A minibinder against a DUF4251 domain-containing protein

The target is a DUF4251 domain-containing protein from Chitinophagaceae.

Target sequence: MKPFYSGLVVCLILTQSASAQQHLQVEQQAEPKAAVFTKYPGKFEIDADQLQRVFSANIKDSVTIQLSRNHQFKGVVLDKVQQSPNVTSINIRSAQFSGAMMHLSLNTAPDADQPIRGRIIHPRKGDVMVLTKEDKKYFLVKEEQQFFLAE

Starting binder: QNDDDEEYDLERVSVKIPIKDNTPENVEKLKQEIRKKYPKKDGVYFAPPEPLDKDHFILNALIFDPIKQ

This is the structural model for those sequences.
């Protein structure tokens, strides 16, 4: 009697777990927004000196940022604000990706862990390029719109 | 997403956040307060809070206002 009862309980537990996983997989997701940065790879190293040169531009200047050997960002400076003695931020309208914009900040404090921060964004599309620093190198990394879906 | 929807004026709104107040809960509250001031809310972007000085972070909001709407 005891061996028969023990075998029955184990089988029931396993079947219930499989059914729960199937129900979770059927839940629909919202339709994703279209991608905009399709010409950029998912991740690529960028030349930080090219980004830093952007902070010498003035409002209404056209800029060409040679991000890497194969990838450029071209645009027009919309605004540039010194937000503290050490922090300046700049917004650049894209000439390549209609409606997109590059937002960058430069922090000149001697102990800043990431002197240049920023993103290339589009307010109505499903992807974003995020500037990251790994060791002493900068990268642009493509991220999904999940950070904007609640909007 | 046609060409008419891609034309925007940009407005910047910046909020200084004391270091002690740079919490996920307070930052989200500030974002919601900014969204309430702009009736067209489908074009508001928030950069993550960034170090500003020894006592503050800064939250930059970028408001994309349609020109032809």
């Amino acid at each position: 009697m005891k061996p028969f009862y023990s075998g029955l309980v184990v089988c029931l537990i396993l079947t219930q777990s499989a059914s729960a996983q199937q129900h979770l997989q059927v839940e629909q997701q919202a339709e994703p927004k279209a991608a905009v940065f399709t010409k950029y790879p998912g991740k690529f190293e960028i030349d930080a000196d090219q980004l830093q040169r952007v902070f010498s531009a003035n409002i209404k200047d056209s800029v060409t940022i040679q991000l890497s050997r194969n990838h450029q960002f071209k645009g027009v400076v919309l605004d540039k604000v010194q937000q503290s003695p050490n922090v300046t931020s700049i917004n650049i309208r894209s000439a390549q990706f209609s409606g997109a914009m590059m937002h960058l900040s430069l922090n000149t404090a001697p102990d800043a862990d990431q002197p240049i921060r920023g993103r290339i964004i589009h307010p109505r599309k499903g992807d974003v390029m995020v500037l990251t620093k790994e060791d002493k190198k900068y990268f642009l990394v493509k991220e999904e719109q999940q950070f904007f879906l609640a909007e | 997403q046609n060409d008419d929807d891609e034309e925007y004026d940009l407005e910047r709104v910046s909020v200084k956040i004391p270091i002690k107040d740079n919490t996920p809960e307070n930052v989200e509250k500030l974002k919601q307060e900014i969204r309430k001031k702009y009736p067209k809310k489908d074009g508001v972007y928030f950069a993550p809070p960034e170090p500003l000085d020894k006592d503050h972070f800064i939250l930059n909001a970028l408001i994309f206002d349609p020109i032809k709407q």

All structures and binding outcomes here are predictions from a modelled interface, not measurements.

1. We begin with Tyr45→Phe + Pro51→Trp in the binder's second and third strands. Tyr45 hydrogen-bonds to target Arg119 and rests on Ile121, while Pro51 only grazes the target. The likely effect of the pair is that binding gets weaker, so the starting design remains the parent. Phe45 lies against target Ile121, Pro123, Gln145 and Leu149, and Trp51 makes a backbone hydrogen bond to target Asn107. Losing the hydroxyl's bond to Arg119 may contribute, but so may replacing a rigid proline.

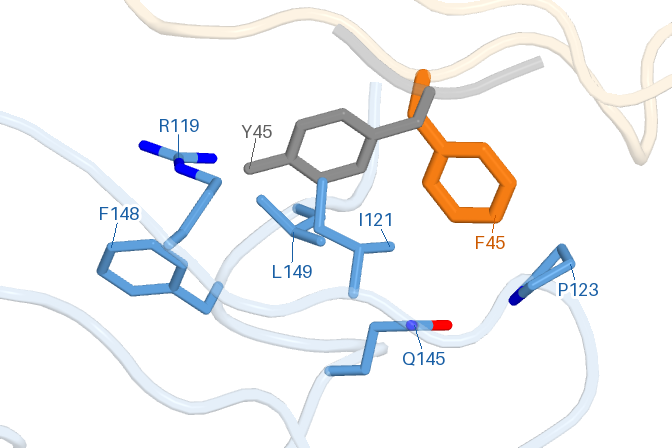
Tyr45→Phe, with the old side chain gray, the new one orange, and target residues including Arg119, Ile121, Pro123 and Gln145 blue. The close-ups each come from a single predicted structure, whose polar contacts are dashed; the text follows the consensus of the predictions, so the two can differ.

2. Asp42→Glu + Ala47→Ile changes two loop residues that just reach target Pro123 and His103, respectively. Under these substitutions, predicted affinity moves upward, and this mutant becomes the parent. In a shifted pose, Ile47 packs against target His103 and Arg119, whereas Glu42 stays peripheral. The larger aliphatic side chain plausibly fills space that alanine leaves open, although this mutant cannot separate the two changes.

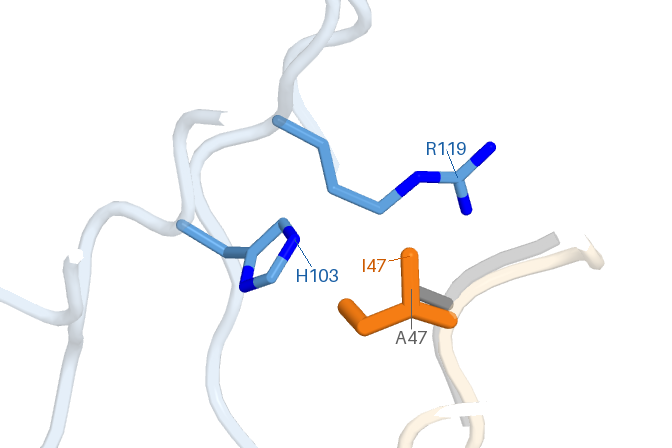
Ala47→Ile beside target His103 and Arg119, with the old binder laid onto the new pose.

3. Asn26→Gln + Glu28→Gln alters the binder's helix, where neither residue has a lasting target contact. For this pair, predicted binding is steady, and the parent is kept. Gln28 brushes target Glu151 and Gln26 stays free, so both probably lie too far out to matter.

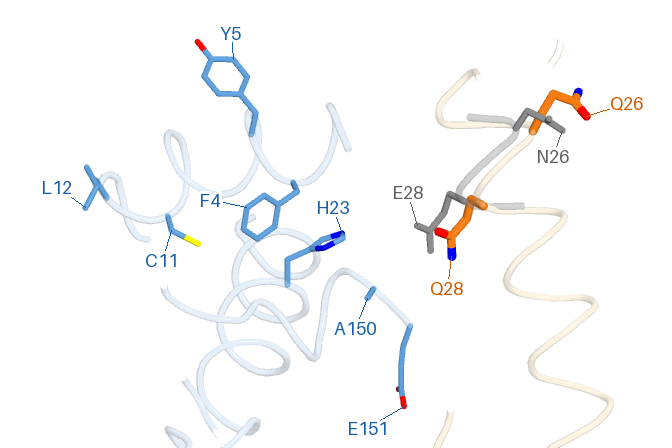
Asn26→Gln + Glu28→Gln, with target residues including Phe4, Tyr5, His23 and Glu151.

4. Next is Pro48→Leu + Glu50→Asp. The loop proline sits against target Arg119; Glu50, in the third strand, hydrogen-bonds to target His103 and Ser105 and leans on Arg117. The likely effect is that binding gets much weaker, and the parent stays. The binder adopts a different pose, with Leu48 only skimming target His103 and Arg119 and Asp50 disengaged. Proline may be shaping the loop, and aspartate may be too short for its partners, but the loss cannot be assigned to either alone.

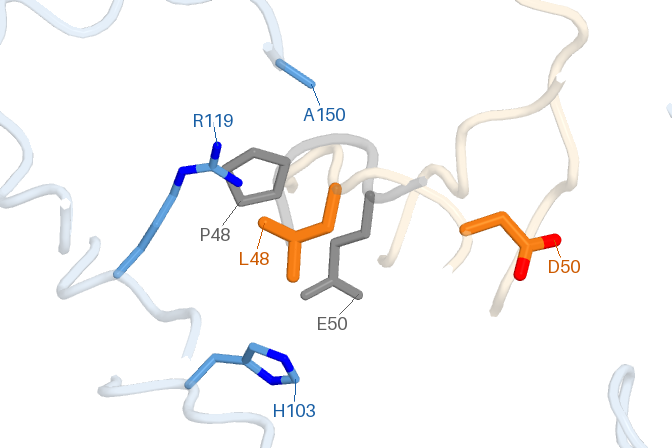
Pro48→Leu + Glu50→Asp near target His103, Arg119 and Ala150, with the old binder laid onto the new pose.

5. Asp4→Gly + Leu10→Ile replaces a loop residue that grazes target Ser98 and a first-strand leucine lying on target Leu78, Asn91 and Met101. Under this pair, computed affinity hardly moves, and neither change is kept. Ile10 loses Asn91 but holds Leu78 and Met101, which suggests that either aliphatic shape can cover this hydrophobic patch. Gly4 only brushes target Lys125.

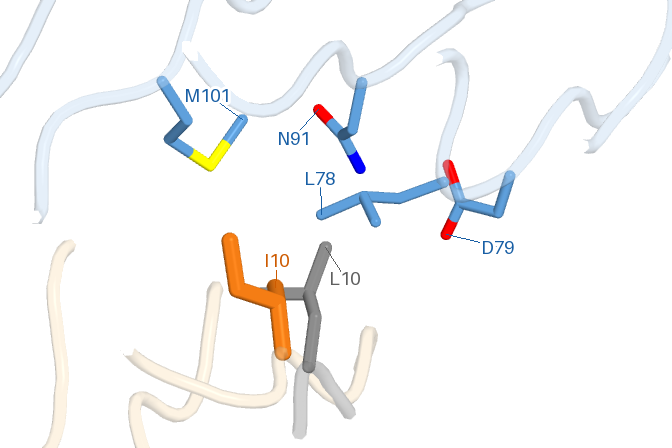
Leu10→Ile among target Leu78, Asp79, Asn91 and Met101.

6. Asn26→Tyr + Phe64→Leu combines a helix position away from the interface with a fourth-strand ring that covers target Met101, Ile121 and Pro123. For this mutant, modelled binding is steady, leaving the parent in place. Tyr26 finds no partner, and Leu64 keeps Met101 and Pro123 while giving up Ile121. A smaller hydrophobe seems sufficient, though new contacts, including a salt bridge from binder Glu7 to target Arg93, may compensate.

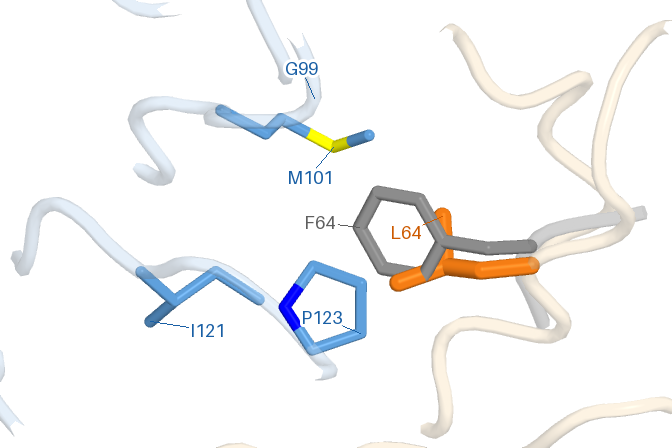
Phe64→Leu with target Gly99, Met101, Ile121 and Pro123.

7. In Tyr45→Phe + Ile47→Phe, both old residues lie against target Arg119. Tyr45 also hydrogen-bonds to it and to target Gln145 and touches Ile121, while Ile47 meets target His103. The likely effect is that binding gets weaker, so the parent stands. Phe47 retains isoleucine's partners, and Phe45 contacts target Ile121, Pro123 and Gln145 without hydrogen bonding. The missing hydroxyl, a bulkier residue 47 nudging the pose, or both could be responsible.

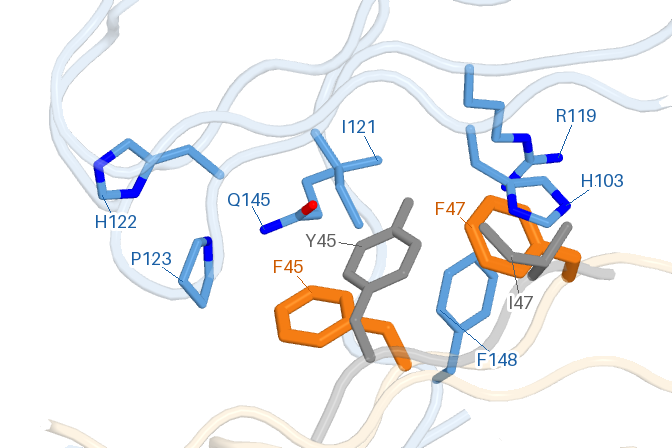
Tyr45→Phe + Ile47→Phe, with target residues including His103, Arg119, Ile121 and Gln145.

8. Arg12→His + Pro24→Thr changes the first strand and the helix. Arg12 forms a salt bridge with target Asp79, lies on Val81 and hydrogen-bonds to Ser89; Pro24 is off the interface. Under these substitutions, predicted affinity stays about level, and the parent is retained. His12 trades the arginine's contacts for a hydrogen bond to target Asn91, and binder Leu62 settles on target His103. These gains may offset the lost salt bridge.

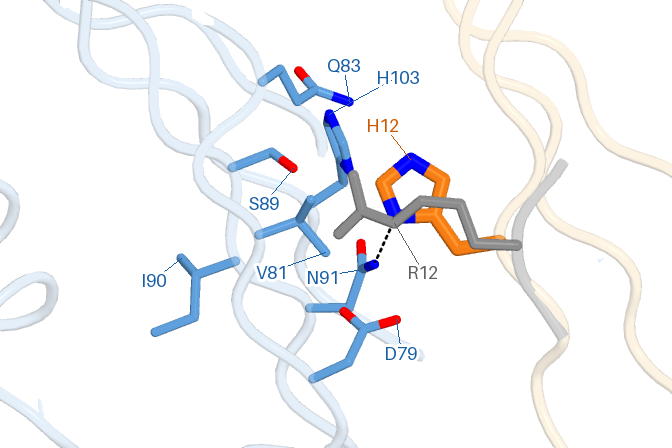
Arg12→His, with target residues including Asp79, Val81, Ser89 and Asn91.

9. Glu6→Met + Tyr45→Phe replaces a loop glutamate that touches target Gly99 and pairs with Arg124, along with the tyrosine bonded to target Arg119 and Gln145. For this combination, expected binding is steady, and the parent is unchanged. Met6 skims target Ser98 and Gly99, while Phe45 rests on target Ile121 and Gln145. The hydroxyl is apparently dispensable here, so the earlier losses with Phe45 may owe something to the accompanying substitutions.

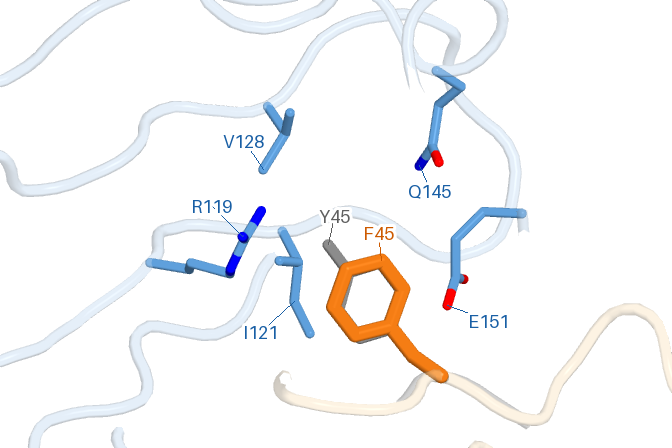
Tyr45→Phe, with target residues including Arg119, Ile121, Val128 and Gln145.

10. Asn26→Leu + Glu42→Leu replaces the free helix asparagine and a loop glutamate that lightly touches target Lys33, Pro123 and Arg124. The likely effect is that binding gets neither stronger nor weaker, and the parent carries on. Neither leucine engages the target. That Glu42 is so easily replaced points to Ile47 as the likelier source of the gain in mutant 2.

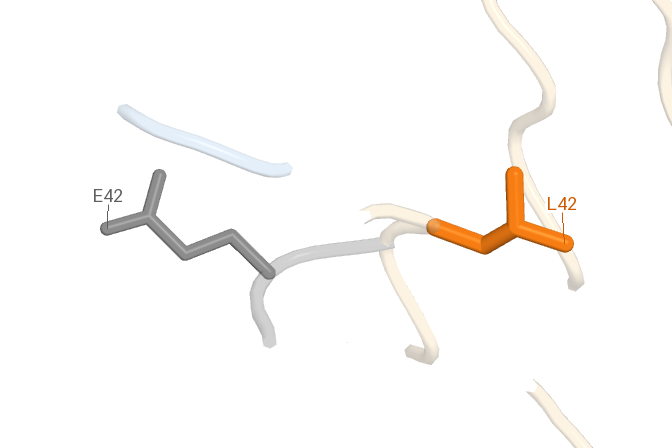
Glu42→Leu, with the old binder laid onto the new pose and no target residue near enough to draw.

11. Asp5→Glu + Pro24→Leu involves a loop residue at the edge of target Ser98 and a helix residue with no lasting contact. Under this pair, modelled affinity is essentially unmoved, and neither is adopted. Glu5 still only grazes Ser98 and Leu24 remains free, which probably explains the indifference.

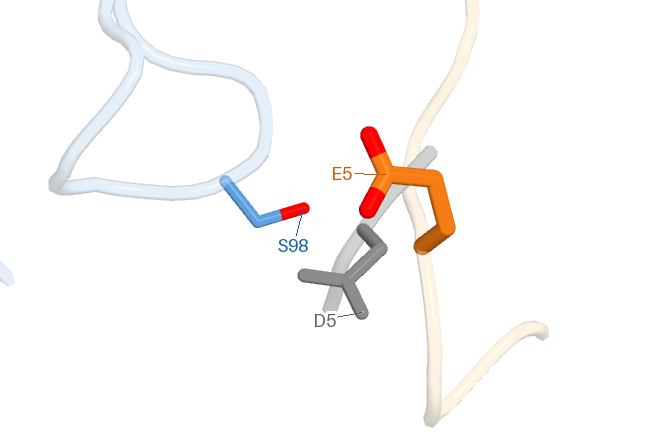
Asp5→Glu beside target Ser98.

12. Glu6→Asp + Asn60→Leu shortens the acid paired with target Arg124 and removes a fourth-strand amide bonded to target Gln83. For these substitutions, computed binding is steady, so the parent stays. Asp6 keeps the salt bridge and adds a hydrogen bond to target Ser98. Leu60 scarcely reaches Gln83, and binder Ser14 loses its bond there too. Either the changes balance, or those bonds to Gln83 contribute little.

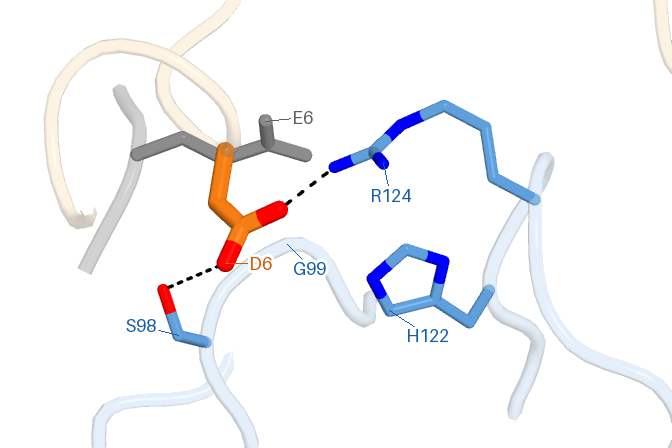
Glu6→Asp with target Ser98, Gly99, His122 and Arg124.

13. Gly43→His + Phe64→Leu adds a side chain at an unengaged second-strand position and replaces the ring over target Met101, Ile121 and Pro123. The likely effect is that binding gets stronger, and this mutant becomes the parent. His43 lies against target Pro123 and Arg124, Leu64 holds Met101 and Pro123, and binder Glu6 bonds backbone to backbone with target Gly99. Both Leu64 and that bond appear in mutant 6 without benefit, so the new surface covered by histidine is the likelier cause.

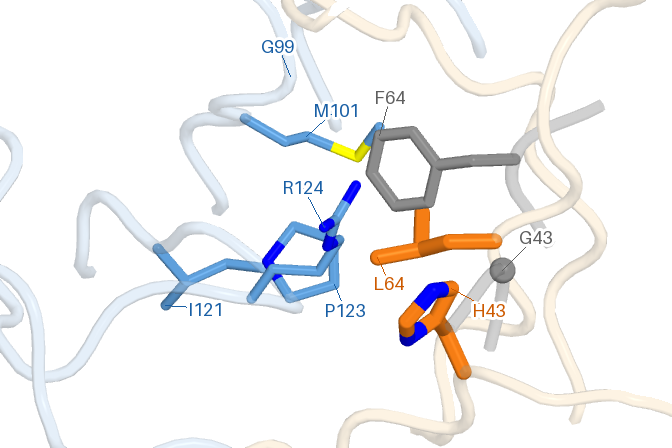
Gly43→His + Phe64→Leu with target Gly99, Met101, Ile121, Pro123 and Arg124.

14. Glu6→Gln + Glu7→Leu removes charge from the binder's N-terminal loop. Glu6 pairs with target Arg124 and bonds through its backbone to Ser98 and Gly99; Glu7 hydrogen-bonds to Ser98. Under this pair, predicted affinity does not appreciably move, and the parent is kept. Gln6 preserves the backbone bond to Gly99, while Leu7 brushes target Arg93 and Ser98. The acidic side chains seem to add little, perhaps because water competes for their partners.

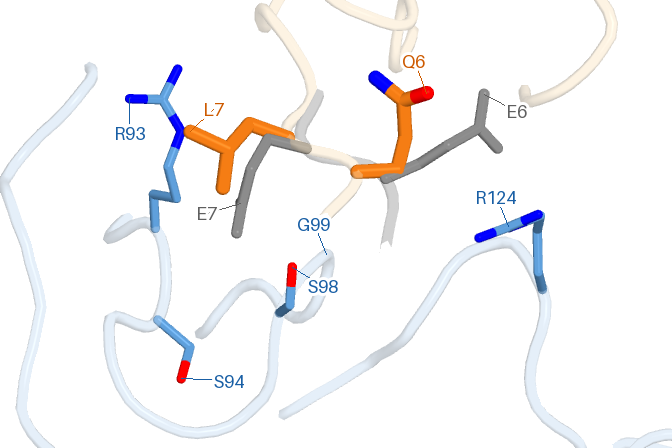
Glu6→Gln + Glu7→Leu with target Arg93, Ser94, Ser98, Gly99 and Arg124.

15. Glu50→Ala + Leu62→Met removes the carboxylate bonded to target His103 and Ser105 and changes a fourth-strand leucine resting on target Asn91. For this mutant, expected binding is steady, and the parent remains. Ala50 only grazes target Arg117, whereas Met62 keeps Asn91 and reaches target Ile121. Either methionine compensates or Glu50's bonds matter little, which would shift suspicion in mutant 4 toward the lost proline.

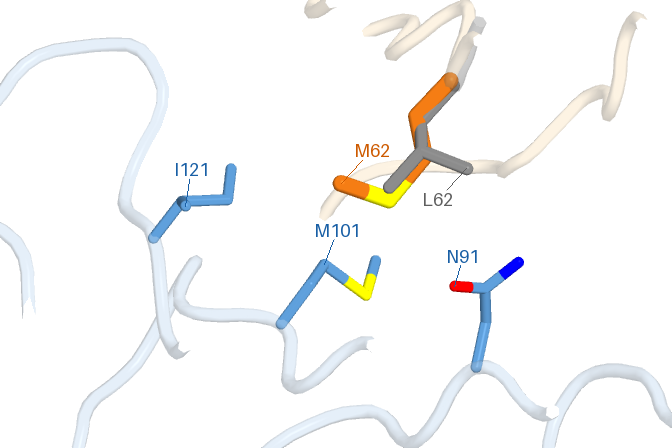
Leu62→Met with target Asn91, Met101 and Ile121.

16. Asp5→His + Leu64→Lys changes a loop residue whose backbone bonds to target Ser98 and the leucine on target Met101 and Pro123. The likely effect is that binding gets weaker, and neither substitution is kept. His5 disengages; Lys64 keeps Met101 and bonds to the backbone of target Gly99, but leaves Pro123. Binder Glu6 and Tyr8 lose their backbone bonds to target Gly99 and Arg93, respectively. A charge on this hydrophobic patch may displace the neighbouring segment, though His5 could also contribute.

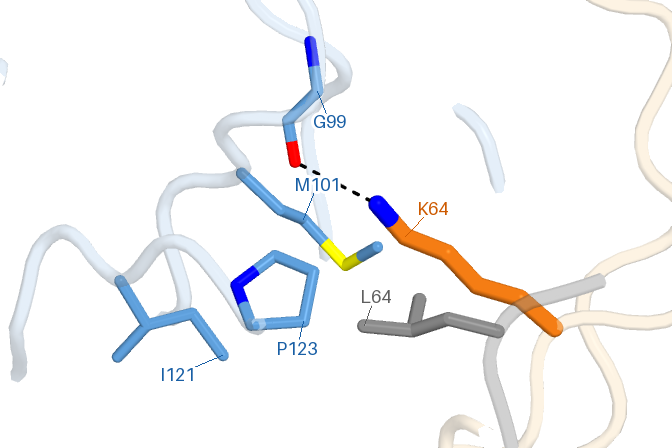
Leu64→Lys with target Gly99, Met101, Ile121 and Pro123.

The best design is mutant 13, carrying Asp42→Glu + Gly43→His + Ala47→Ile + Phe64→Leu. It is predicted to bind far better than the starting binder, and its interface is modelled with confidence.

Final binder: QNDDDEEYDLERVSVKIPIKDNTPENVEKLKQEIRKKYPKKEHVYFIPPEPLDKDHFILNALILDPIKQ

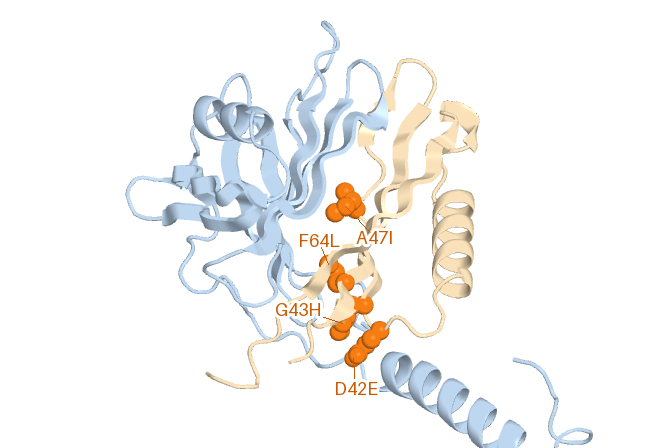
The final complex, with the target pale blue, the binder pale orange and the side chains that differ from the start as orange spheres.

The predictions favor adding packing where small residues leave the target uncovered: isoleucine at binder position 47, against target His103 and Arg119, and histidine at 43, against target Pro123 and Arg124, although neither is tested alone. They also favor hydrophobic side chains at binder positions 10 and 64, around target Met101, and retaining binder Tyr45 and Pro48 beside target Arg119. Binder Tyr8, by target Arg93 and Gly99, and binder Leu52 and Ile58, by target Gln83, also carry the interface but are never varied.

Polar contacts from binder positions 6, 7, 12, 50 and 60 look more negotiable, and the helix substitutions offer no predicted gain. The changes to avoid, each seen only within a pair, are lysine at 64, bulky aromatics at 47 or 51 alongside Phe45, and above all Pro48→Leu + Glu50→Asp.